# Reading a nanobody interface on a VapC toxin

The binder covers a largely helical patch on a type II toxin-antitoxin VapC family toxin from a Solirubrobacterales bacterium. This surface mixes greasy side chains with polar and charged ones.

Target: MSVDGRVVLDASALLAYLNEEPGAELVKTALEGSVISSVNWLEVIQKMIPLGVTHEDLRRSLPEIEVAGFFEPHAAVAAAMREKTGHLGTSLADRACLAQALVEGVPVLTADRNLARAEVEVEVRLIR

Starting nanobody: EVQLVESGGGLVQAGGSLRLSCVASGINSRFYYVAWYRQPPGNERDWVATILLTNTEYADSVKGRFTVSRDNAKNTLYLQMNSLEPEDTATYYCWDKAFKIWGQGTLVTVSS

This is the structural model for those sequences.
Amino acid sequence: MSVDGRVVLDASALLAYLNEEPGAELVKTALEGSVISSVNWLEVIQKMIPLGVTHEDLRRSLPEIEVAGFFEPHAAVAAAMREKTGHLGTSLADRACLAQALVEGVPVLTADRNLARAEVEVEVRLIR
Amino acid sequence: EVQLVESGGGLVQAGGSLRLSCVASGINSRFYYVAWYRQPPGNERDWVATILLTNTEYADSVKGRFTVSRDNAKNTLYLQMNSLEPEDTATYYCWDKAFKIWGQGTLVTVSS
């Protein structure tokens, strides 16, 4: 992992860190200056609310992470990726993550092996 | 039904150490937002320490002496108490925000 490298996190990578799963230490080294799309951030919030963790609690716990808006340039890129990724069963949220990374020119960290198989012009790194 | 059971309390001399445990039973769950509180004899329940996701926070009176941790495999929350003082004498309770439940408490007595 490059010390200078900004990465995009999907929900699985961030949840692995929050849950102390295998790969959490790799994610920890990448947290400072990392980015998560607001679409993937939604996924994380949804998982945490039943556990008594509010959005405010999450923000306070993760000051290192930037939450990036999902806008028209991301939508265009994500839509274009569907032909290359549809057979892998990738979700809209997966493509939002890849779109964020493609627009910024940075790699993705994920725990999802299917996402790492996507044949797109984004480097996707597995955390475990 | 989820229950929290504290253990590890007892009598200890000032300067000593104890480790408290809080075991969750019932539904298999992780400790995401949990806390230790204590109630000194004749007083109200005071906050001691919190685990919120990967972060910990401590009351000023215990900072540097107490450490909260968890073991997900054993479904157990711990409070390591070092350099105990008579003022730490209290019944110690664990609390889980997701289930909004308290344990029954474990008594810690610190003699001078």

Residues are numbered sequentially along each chain, not by an antibody scheme. Every structure and binding outcome here comes from computation, not measurement.

## Leu53 to Phe

Problem: Is changing the binder's Leu53 to Phe predicted to undermine the starting design?

Solution: Yes, it undermines it. In CDR2, Leu53 nestles among target Leu18, Val53, Leu58 and Ser61. Phe yields no reliable placement, perhaps because its ring crowds this greasy spot.

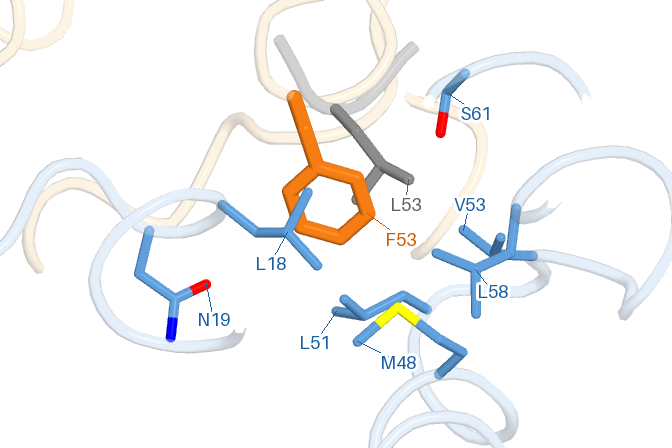
Leu53 to Phe near target Leu18, Val53 and Leu58, with the old side chain gray, the new orange and the target's residues blue. Only one of the repeated predictions is pictured each time, with dashes for its possible hydrogen bonds; the text counts only contacts that most of the models share.

## Leu52 to Arg

Problem: Does changing the binder's Leu52 to Arg make it less sticky?

Solution: Yes, less sticky in the prediction. This CDR2 leucine rests against target Val53 and Asp57. Arg could in principle pair with that acid, but the docking becomes uncertain.

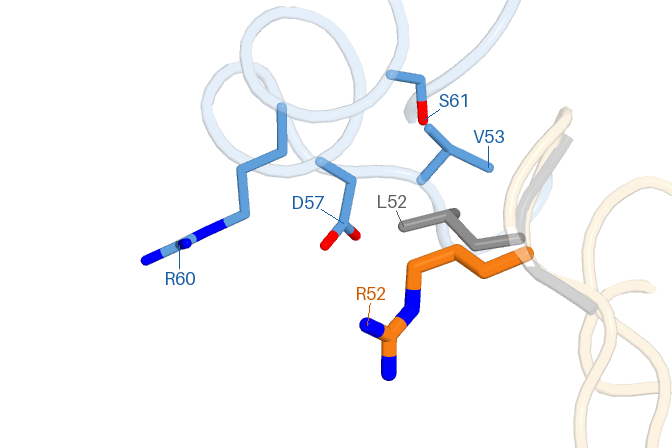
Leu52 to Arg near target Val53 and Asp57.

## Tyr33 to Phe

Problem: How does changing the binder's Tyr33 to Phe affect predicted binding?

Solution: Negatively. In CDR1, Tyr33 only grazes target Gly52, Asp57 and Arg60, yet removing its hydroxyl leaves no dependable pose. Such light contacts do not explain the loss.

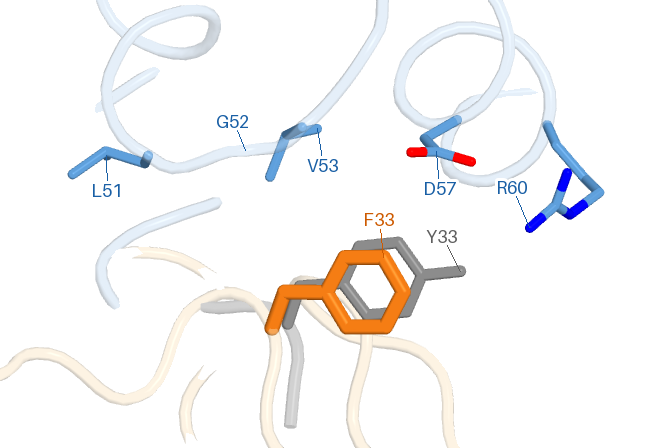
Tyr33 to Phe near target Gly52, Asp57 and Arg60.

## Tyr32 to Gln

Problem: Does changing the binder's Tyr32 to Gln undercut its modelled grip?

Solution: Yes, it undercuts it. This CDR1 tyrosine hydrogen-bonds to target Asn19 and leans on Leu51. Gln can form hydrogen bonds but lacks the ring, which may be why no convincing complex emerges.

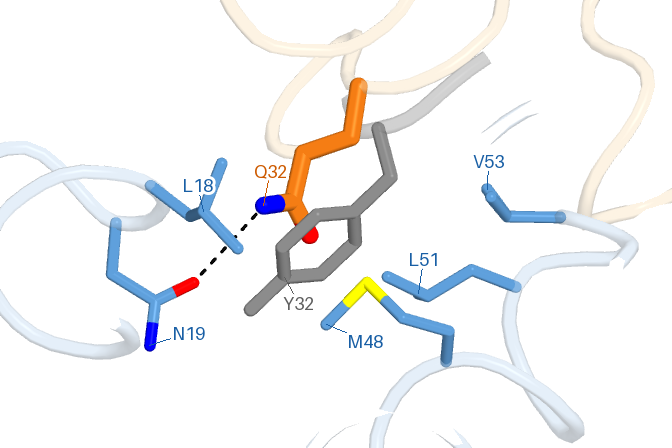
Tyr32 to Gln near target Asn19 and Leu51.

## Ala98 to Lys

Problem: Is the binder expected to be less sticky with its Ala98 changed to Lys?

Solution: No, much stickier. Both residues touch target Leu51 from CDR3, and binder Leu52 now also reaches target Ser61. Lysine's longer chain or charge may help, though the contacts hardly explain so large a gain. This variant becomes the running best.

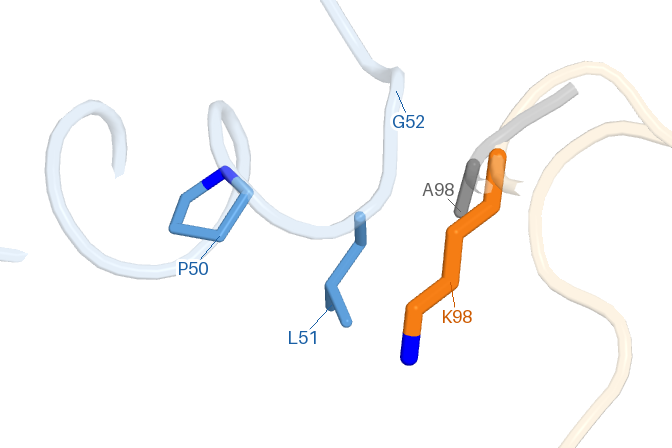
Ala98 to Lys near target Pro50, Leu51 and Gly52.

## Lys98 to Phe

Problem: What is the predicted effect of changing the binder's new Lys98 to Phe?

Solution: Strongly negative. Target Leu51 might seem a good partner for a ring, but no trustworthy pose remains. Greasiness alone apparently cannot replace lysine, which stays.

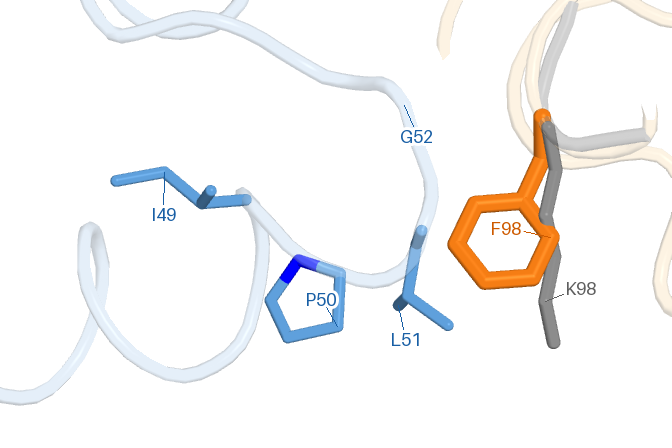
Lys98 to Phe, overlaid on the earlier pose, near target Pro50 and Leu51.

## Thr54 to Leu

Problem: Does changing the binder's Thr54 to Leu undermine the running best?

Solution: No, it is predicted to build on it. In CDR2, Thr54 hydrogen-bonds to target Tyr17 and touches Leu18. Leu gives up that bond and lies against target Tyr17 and Glu20, while binder Leu53 loses touch with target Leu18. Added nonpolar surface seems to outweigh these losses, and the change is kept.

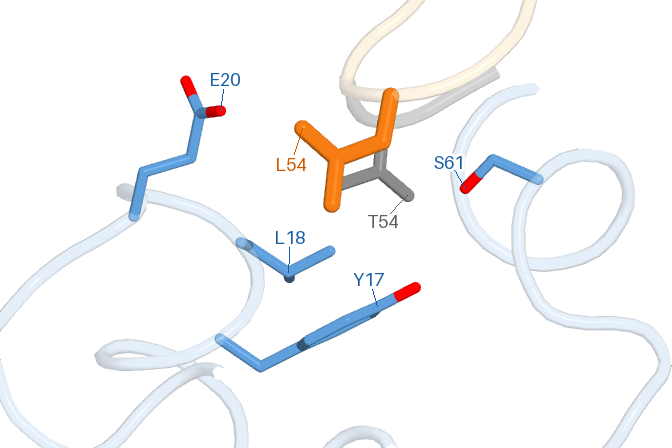
Thr54 to Leu near target Tyr17, Leu18 and Glu20.

## Leu52 to Ile

Problem: Does changing the binder's Leu52 to Ile reduce its modelled stickiness?

Solution: Yes, it is less sticky. Leu touches target Val53, Asp57 and Ser61. Ile keeps Asp57 and makes a backbone hydrogen bond to Ser61, but loses Val53. Binder Arg30 also loses a salt bridge to target Glu20. Branching nearer the backbone probably spoils the fit.

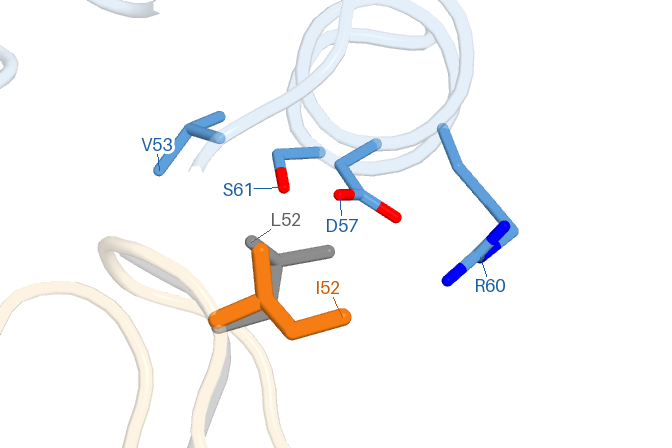
Leu52 to Ile near target Val53, Asp57 and Ser61.

## Phe31 to Arg

Problem: What does changing the binder's Phe31 to Arg do to predicted binding?

Solution: The effect is positive. Neither residue touches the target steadily, so CDR1 may be resettling. Binder Tyr32 gains target Met48 and Val53, and binder Leu53 regains target Leu18. Meanwhile, binder Arg30 and Lys97 lose hydrogen bonds to the target backbone at Asn19 and Gly52, respectively, and framework Arg70 loses its salt bridge to target Glu20. This variant is the new running best.

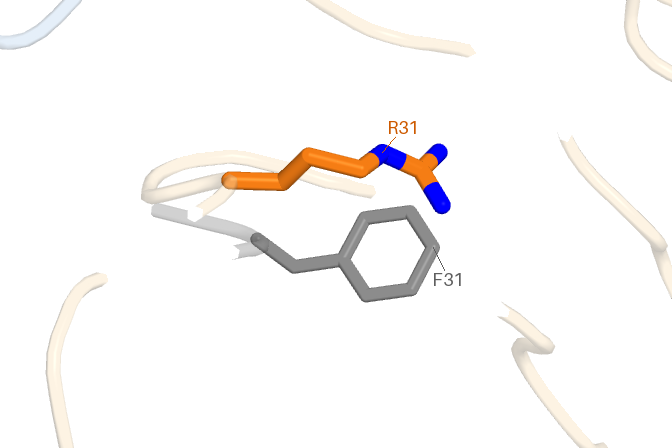
Phe31 to Arg, with no target residue close enough to draw.

## Leu52 to Lys

Problem: Is changing the binder's Leu52 to Lys expected to undermine the running best?

Solution: Yes, severely. Leu now contacts target Val53, Asp57, Arg60 and Ser61, whereas Lys leaves the placement unresolved. Together with Arg and Ile, this suggests that leucine's nonpolar shape matters here.

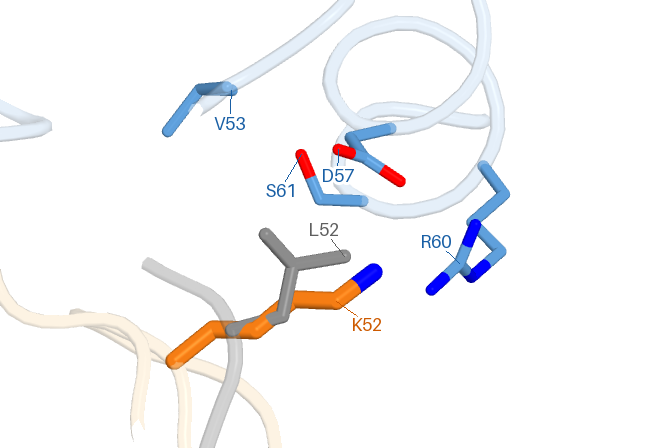
Leu52 to Lys, overlaid on the earlier pose, near target Val53, Asp57 and Arg60.

## Lys97 to Tyr

Problem: With its Lys97 changed to Tyr, is the binder predicted to be less sticky?

Solution: Yes, far less. Lys97 in CDR3 forms a salt bridge with target Asp57. Neutral Tyr cannot, which probably explains why it finds no credible binding position.

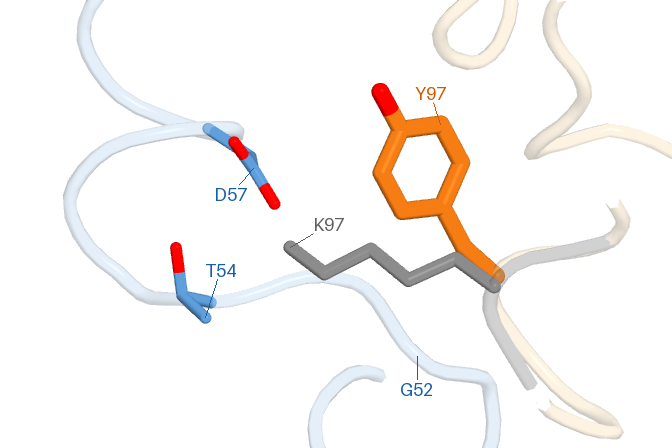
Lys97 to Tyr, overlaid on the earlier pose, near target Asp57.

## Arg30 to Tyr

Problem: What is the computed effect on binding of changing the binder's Arg30 to Tyr?

Solution: Sharply negative. From CDR1, Arg30 lies along target Asn19 and Glu20, forming a salt bridge with the latter. Tyr offers only a hydrogen bond to Glu20, apparently a poor substitute for charge and close fit.

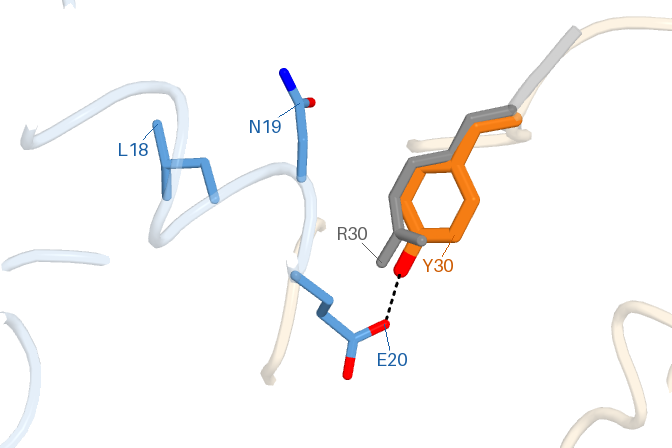
Arg30 to Tyr near target Asn19 and Glu20.

## Tyr33 to Glu

Problem: Does changing the binder's Tyr33 to Glu undercut the running best's predicted binding?

Solution: Yes, badly. Tyr33 now rests on target Asp57, and Glu gives no dependable pose. Repulsion between the acids is plausible, but neutral Phe also fared worse, so tyrosine's hydroxyl may matter too.

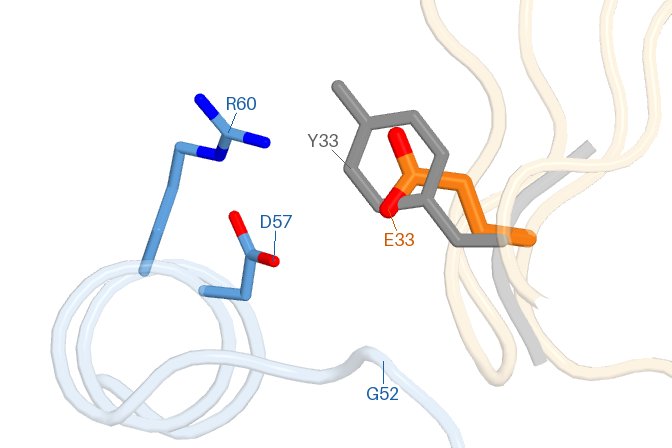
Tyr33 to Glu near target Asp57 and Arg60.

## Tyr32 to Phe

Problem: Does the modelled binder become less sticky with its Tyr32 changed to Phe?

Solution: Yes, much less. Phe still touches target Leu51 and Val53, but loses Met48 and all contact with Asn19, including the hydrogen bond. Alongside the Gln variant, this suggests that both ring and hydroxyl count.

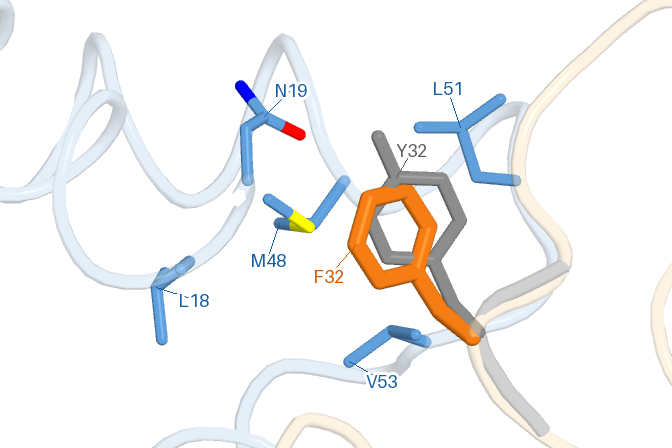
Tyr32 to Phe near target Asn19, Met48, Leu51 and Val53.

## Lys98 to Tyr

Problem: How does changing the binder's Lys98 to Tyr affect expected binding?

Solution: Very negatively. Tyr keeps target Leu51 and adds Pro50, but binder Leu52 loses target Val53. As with Phe, a rigid ring seems less suitable than a flexible, charged chain.

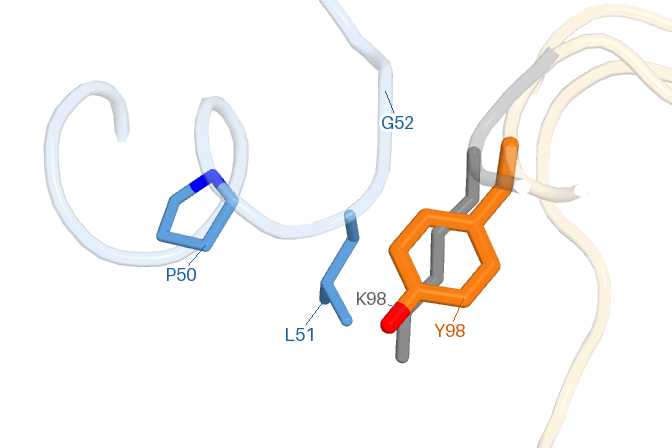
Lys98 to Tyr near target Pro50 and Leu51.

## Glu57 to Arg

Problem: Is changing the binder's Glu57 to Arg predicted to undermine the running best?

Solution: Yes, heavily. Glu57 in CDR2 forms a salt bridge with target Arg60. The change puts positive charges close together, probably turning attraction into repulsion.

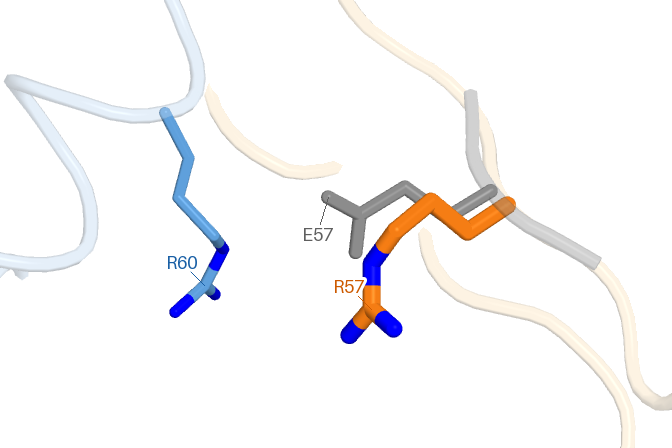
Glu57 to Arg near target Arg60.

## What this target wants

The best design carries Ala98 to Lys, Thr54 to Leu and Phe31 to Arg. Its interface is confidently modelled, and its predicted binding is far better than the start's.

Final nanobody: EVQLVESGGGLVQAGGSLRLSCVASGINSRRYYVAWYRQPPGNERDWVATILLLNTEYADSVKGRFTVSRDNAKNTLYLQMNSLEPEDTATYYCWDKKFKIWGQGTLVTVSS

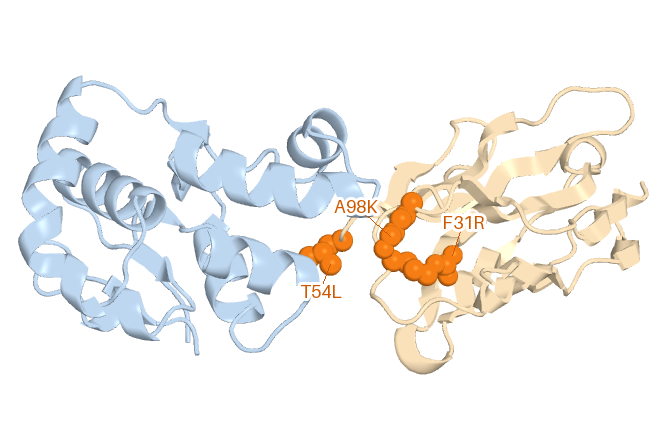
The final complex, with the target pale blue, the binder pale orange and the changed side chains as orange spheres.

The predictions favor leucines at binder positions 52, 53 and 54, covering target Val53, Leu18, Leu58 and Tyr17. They favor tyrosine at binder 32, bridging target Asn19 and the greasy surface around Leu51, and at binder 33, beside target Asp57.

They also favor matched charges: binder Arg30 with target Glu20, binder Lys97 with target Asp57, and binder Glu57 with target Arg60. Lysine suits binder position 98, against target Leu51, and arginine at binder 31 seems to help indirectly.

On the binder, the predictions argue against Phe at 53, aromatic rings at 98, and positive charge or Ile at 52. They also discourage replacing either CDR1 tyrosine, or neutralizing or reversing those paired charges.